Target, a bacterial protein of the MoaD/ThiS family: MGKHPTHTIPITVRFITIMQSYSGQREIQMDLPHDPNQAIEIIIDKFHIPWKGNLEKRARIFINKKFSNAFIKSGERLNADDVIAFIPISGGG

Starting binder, a minibinder of 86 residues: SKDAEDMLEYVLLFLKNEFGYSEKELKEMAEKIRSAKDKKAAVKKLKELVLKSDKLDKYKEKVGGNPEDINAVTQFFDSLENAVSQ

Folding the sequences together gives this model.
């Protein structure tokens, strides 16, 4: 009720390279809210991704060809068939 | 491999949208990496080219000099290098 979104849209979620270990799949379709922060939170919770204080240092999230922080800063909202991708980055190779 | 192609796709997309590389330039970059005998070296050369480009200065302005956003450019290429080395 309170935290459950009433309007969801089909979003493509991609897990690039080693990120696949969290979902078991390279790509999955999820019904997610238009708000990108909520959508990312739902994905993280569903797959038990140790994001805050851990994986966020070794990975980035893309939304529709931008880093997620740039997408969110622009004020854009998610539309049907948008893509959220979890992408590893390497600080020490 | 499919993992290397996925990483390449996102690096090129990043370069298109954040650095403003043209589709023609991106296609040429992709072909150089895909056709390279030593893909690790090809990714390193691409990284050097991008980091020396005037487009990097514009990207730095776009992100307000944020050191995490600037460092992410190098880290993104390092992830691609790792992916093509598997």
């Amino acid at each position: 009720m309170g935290k459950h979104p009433t309007h969801t849209i089909p979003i493509t979620v991609r897990f690039i390279t080693i990120m696949q270990s969290y979902s078991g799949q390279r790509e999955i379709q999820m019904d997610l809210p238009h708000d990108p922060n909520q959508a990312i939170e739902i994905i993280i919770d569903k797959f038990h991704i140790p994001w805050k204080g851990n994986l966020e240092k070794r990975a980035r999230i893309f939304i529709n060809k931008k880093f997620s922080n740039a997408f969110i800063k622009s004020g854009e909202r998610l539309n049907a068939d948008d893509v959220i991708a979890f992408i590893p980055i390497s600080g020490g190779g | 491999s499919k993992d290397a192609e996925d990483m390449l796709e996102y690096v090129l997309l990043f370069l298109k949208n954040e650095f403003g590389y043209s589709e023609k330039e991106l296609k040429e970059m992709a072909e150089k990496i895909r056709s390279a005998k030593d893909k690790k070296a090809a990714v390193k050369k691409l990284k050097e080219l991008v980091l020396k480009s005037d487009k990097l200065d514009k990207y730095k302005e776009k992100v307000g000099g944020n050191p995490e956003d600037i460092n992410a450019v190098t880290q993104f290429f390092d992830s691609l290098e790792n992916a093509v080395s598997q």

The site combines a nonpolar patch, formed by target I16, F62, F67, I87, P88 and I89, with a largely basic rim that includes R14, R26, R60, K65 and K66. The binder meets it with helices 1 and 5. Every structure and every verdict on binding here comes from computation, with nothing measured. Each trial is compared with the reference, the best design up to that point.

## Trial 1: E18K and Q75V

Binder E18 only grazes target K66, while binder Q75 rests against target I89 and S90. Once both replacements are made, the binder is predicted to grip more loosely than the reference, and the pair is dropped.

K18 finds no lasting partner, and V75 keeps I89 but loses S90. The short, branched valine may fit poorly, or the new positive charge may be unwelcome near the target's lysines; the trial cannot separate the two.

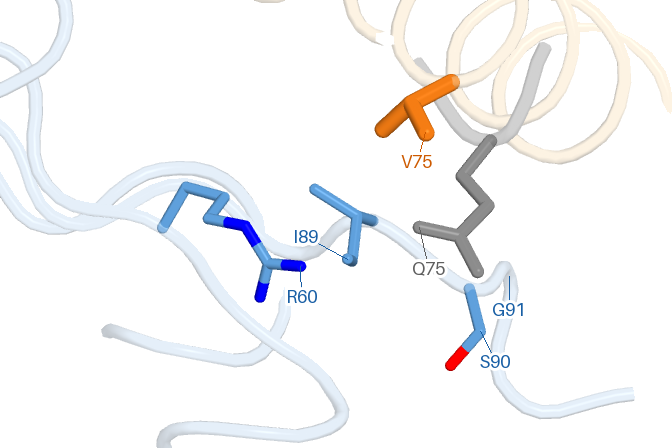
Q75V near target R60, I89, S90 and G91, with the old side chain gray, the new one orange and target residues blue. Only one of the repeated predictions is pictured each time, with dashes for its possible hydrogen bonds; only those that persist from model to model count as bonds in the text.

## Trial 2: M7Q and F76V

Binder M7 lies against target I16, I87 and P88, and binder F76 against F62, F67 and I87. The predicted effect on affinity is severely detrimental, and neither replacement is kept.

The variant cannot be placed on the target with confidence, so its contacts are unknown. Glutamine brings a polar amide to a nonpolar surface, and valine is much smaller than phenylalanine. Either or both could undermine the hydrophobic core of the interface.

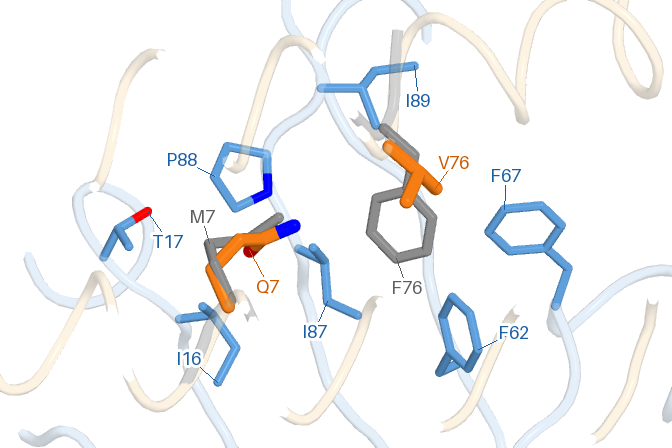
M7Q and F76V, laid onto the earlier design's pose, near target I16, F62, F67, I87 and P88.

## Trial 3: F19L

Binder F19, in helix 1, has no persistent contact with the target. With F19L applied, predicted binding is enhanced, and the variant becomes the reference.

L19 makes no lasting contact either. Elsewhere, binder F76 gains target I89, while binder Y10 stops packing on R14 and binder S79 loses a hydrogen bond to the I89 backbone. The benefit is probably indirect, perhaps a change in how the helices settle.

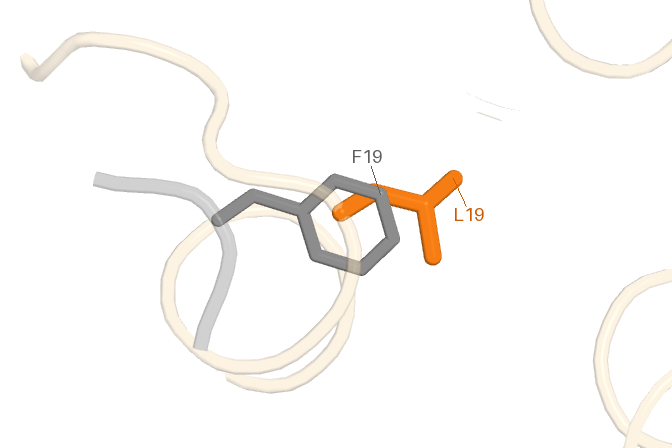
F19L, with no target residue close enough to be drawn.

## Trial 4: D78G

Binder D78, in helix 5, just brushes target S90. According to the prediction, the D78G variant binds better than the reference, and it is carried forward.

G78 is equally marginal, but its neighbor S79 now packs against target P88. Removing the side chain may let this part of the helix sit more snugly, although glycine usually costs a helix some stability.

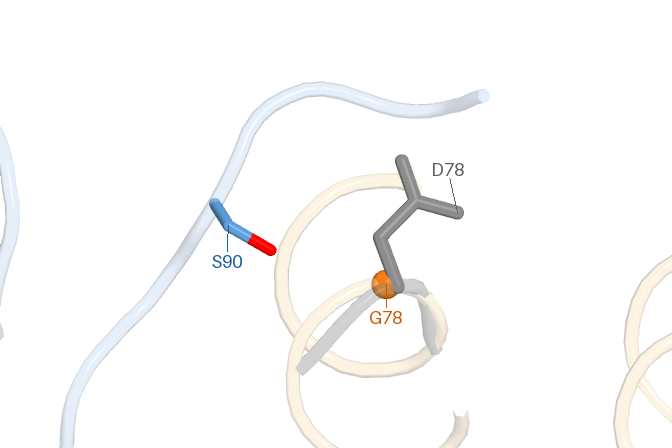
D78G beside target S90.

## Trial 5: D3E

Binder D3 touches target T17, hydrogen-bonds to Q20 and forms a salt bridge with R26. Once it becomes glutamate, the modelled grip is far looser, and D3 stays.

E3 retains only T17. Binder D6 also loses a salt bridge to target R14, and binder M7 loses I16. Since the charge is unchanged, geometry is the likely cause: one extra methylene can carry a carboxylate past its partners.

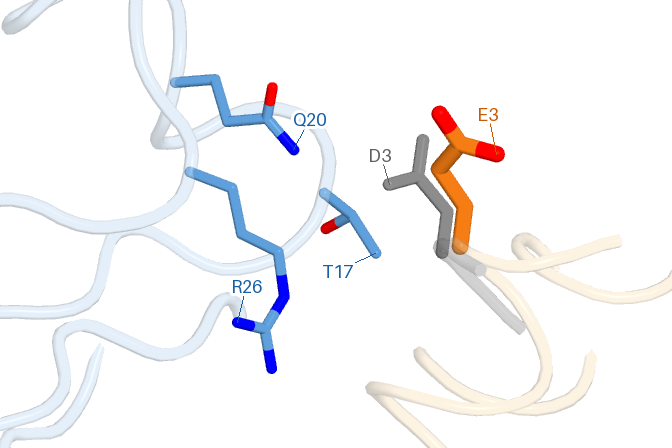
D3E with target T17, Q20 and R26.

## Trial 6: L13A and F14M

In the reference, binder L13 leans on target K65 and binder F14 on target F67. The expected effect on affinity is beneficial, and both replacements enter the reference.

A13 still touches K65, and M14 reaches F62 as well as F67. Binder E9 gains packing and a salt bridge with K65, and binder N17 packs against K66, though M7 loses target I16. Alanine may make room for the lysine, and flexible methionine may fit the two rings better, but neither can be credited alone.

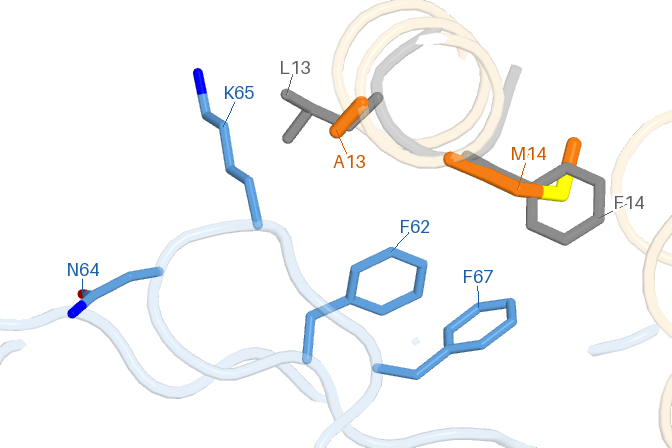
L13A and F14M with target F62, N64, K65 and F67.

## Trial 7: Q75K

Binder Q75 lies along target I89 and S90, and its backbone hydrogen-bonds to that of S90. With Q75K applied, binding is computed to improve, so the lysine is adopted.

K75 makes the same contacts, which leaves the gain unexplained. Its long aliphatic stem is compatible with I89, and no salt bridge appears.

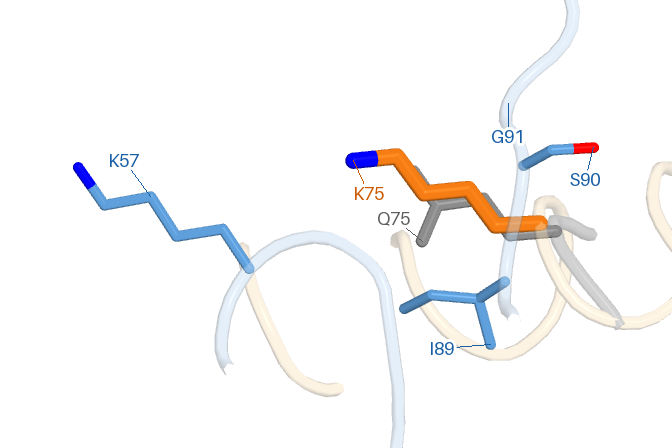
Q75K near target K57, I89, S90 and G91.

## Trial 8: D69E

Binder D69, in helix 5, has only glancing contact with target R60 and N69. The prediction has the D69E variant binding much like the reference, which stands.

The longer side chain forms a hydrogen bond to target N69. At the edge of an interface, such a bond may do little more than replace one with water.

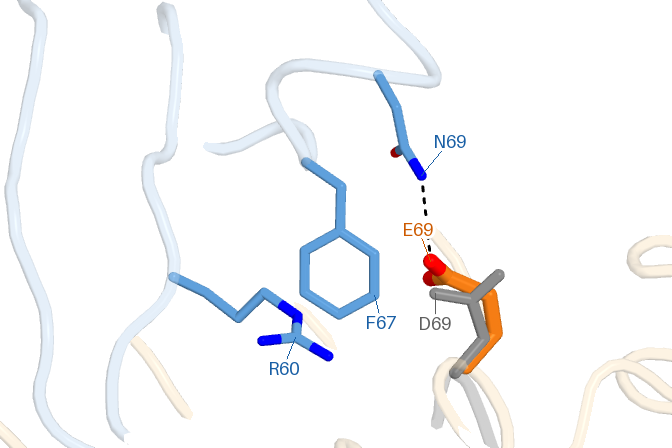
D69E near target R60, F67 and N69.

## Trial 9: E18S

Binder E18 now packs against target F67 and hydrogen-bonds to its backbone. Once E18S is made, the binder is expected to grip about as tightly as the reference, and E18 is retained.

Serine keeps the packing without the hydrogen bond. Neither that bond nor the negative charge appears essential.

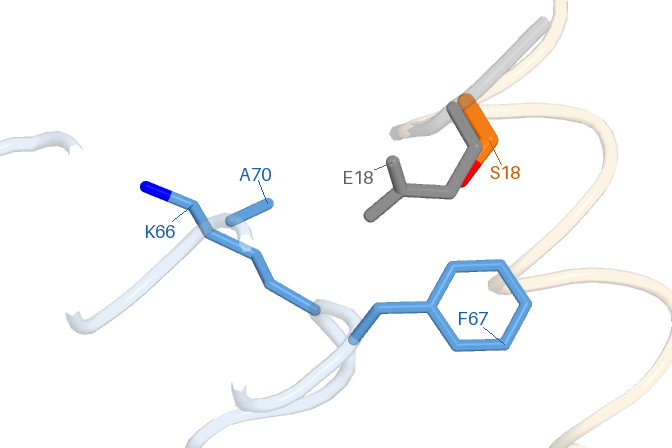
E18S near target K66, F67 and A70.

## Trial 10: K75L

Binder K75 runs along target I89 and S90, with the backbone hydrogen bond to S90. No effect on affinity is expected from K75L, and the reference is unchanged.

Leucine preserves all these contacts. The lysine's charge therefore seems dispensable, provided the side chain can cover the same loop.

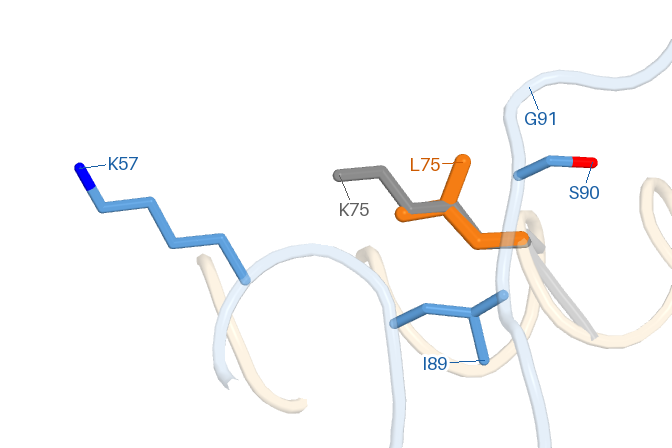
K75L near target K57, I89, S90 and G91.

## Trial 11: E9W

Binder E9 forms salt bridges with target R14 and K65 and also packs against K65. With E9W applied, predicted binding is reduced, and the replacement is discarded.

Tryptophan still lies on K65 but cannot form either salt bridge. Binder M14 loses target F62, N17 loses K66, and E18 loses its bond to the F67 backbone. The carboxylate may help hold this whole stretch of helix 1 in place.

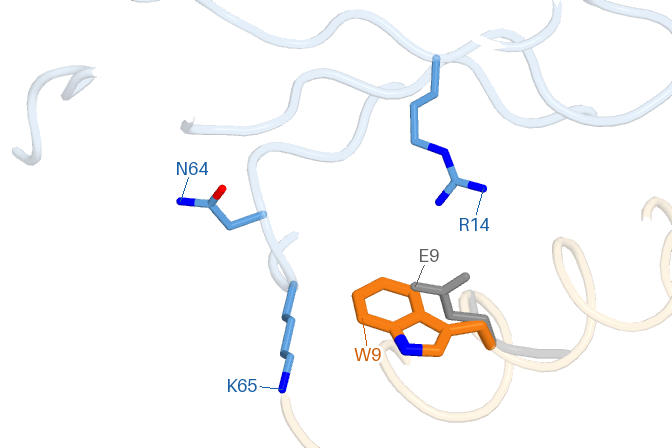
E9W with target R14, N64 and K65.

## Trial 12: D69R

Binder D69 sits at the fringe of target R60 and N69. According to the prediction, reversing its charge with D69R leaves binding about the same, and the reference stands.

Arginine finds no stable partner, and binder E18 loses its bond to the target F67 backbone. The long side chain can presumably turn toward solvent, away from R60.

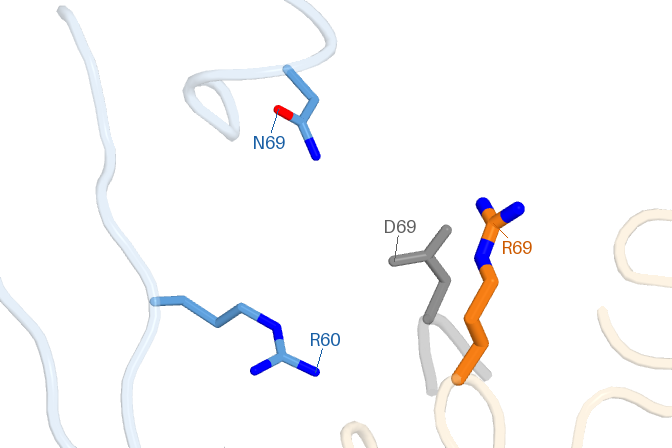
D69R near target R60 and N69.

## Trial 13: K75Y

Binder K75 covers target I89 and S90. Once tyrosine takes its place, the modelled grip is about as tight as before, so K75 stays.

Y75 packs on I89 and G91 and keeps the backbone hydrogen bond to S90. The loop evidently has room for a ring, with no clear reward for the added bulk.

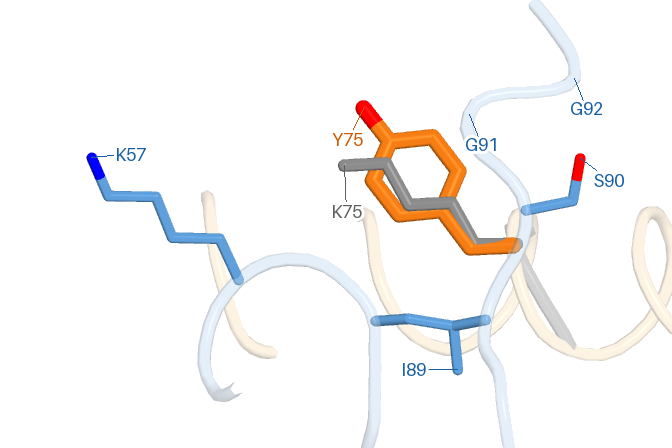
Y75 replacing K75 near target I89, S90, G91 and G92.

## Trial 14: E9G

Binder E9 spans the positive charges of target R14 and K65. The computed effect of E9G on affinity is detrimental, and the glutamate is kept.

G9 has no lasting target contact, and binder M14 again loses F62. Both a very large and a very small residue fare worse here, which points to the missing carboxylate, though glycine may also loosen the helix.

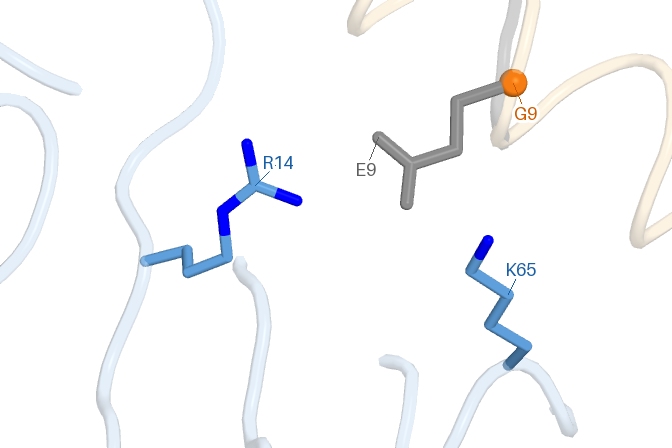
E9G with target R14 and K65.

## Trial 15: D3Y and E9Y

Binder D3 touches target T17 and pairs with R26, while binder E9 pairs with R14 and K65. With both changed to tyrosine, binding is predicted to weaken, and the variant is set aside.

The rings pack on T17 and K65 respectively, but the salt bridges vanish, as does the one between binder D6 and target R14. Binder M14 loses F62, N17 shifts from K66 to K65, and M7 gains T17. The blame cannot be divided, but the result fits earlier signs that packing does not replace well-placed charge.

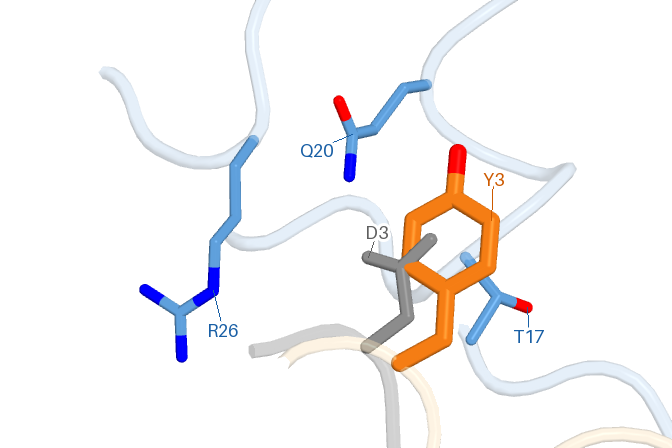
D3Y with target T17, Q20 and R26.

## Trial 16: D69K

Binder D69 lies barely within reach of target R60 and N69. The D69K variant is predicted to bind about as well as the reference and is not adopted.

K69 has no persistent partner. Binder N17 loses target K66, and E18 its bond to the F67 backbone, at no evident cost. Position 69 seems indifferent to the sign of its charge.

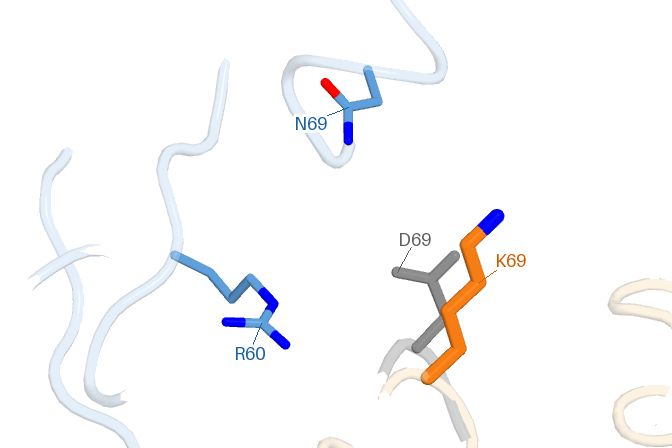
D69K near target R60 and N69.

## What the target wants

The best design is the one from trial 7. It carries L13A, F14M, F19L, Q75K and D78G, and is predicted to bind far better than the starting binder, with a confidently modelled interface.

Final binder: SKDAEDMLEYVLAMLKNELGYSEKELKEMAEKIRSAKDKKAAVKKLKELVLKSDKLDKYKEKVGGNPEDINAVTKFFGSLENAVSQ

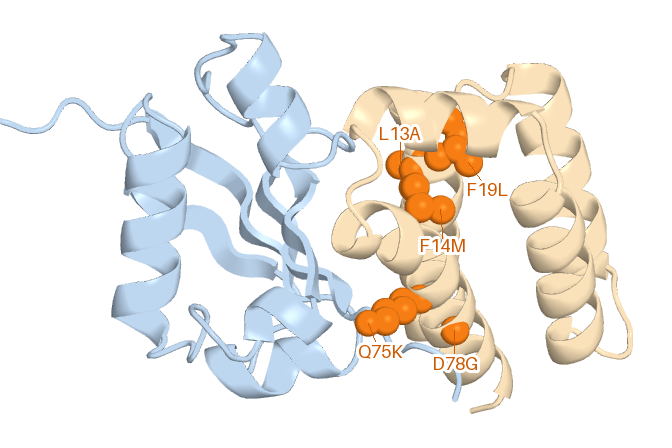
The final complex, with the target pale blue, the binder pale orange and side chains that differ from the start as orange spheres.

The predictions favor a hydrophobic center, with binder M7, Y10, M14 and F76 covering the patch around target F62, F67 and I87. Making position 7 polar while shrinking position 76 is very costly in the model.

On the basic rim, they favor acids of the right reach: aspartate at binder position 3 for target R26, and glutamate at 9 for R14 and K65. Binder D6, never varied, also pairs with R14 and R26. Lengthening D3 or removing the charge at 9 is best avoided.

Along the target's P88 to S90 loop, binder S79 and N82 supply hydrogen bonds, and position 75 accepts lysine, leucine or tyrosine about equally. Alanine at 13 with methionine at 14, leucine at 19 and glycine at 78 are also favored, possibly because less bulk lets the helices seat better. Position 69 tolerates either charge and position 18 accepts serine, with no predicted gain from these changes.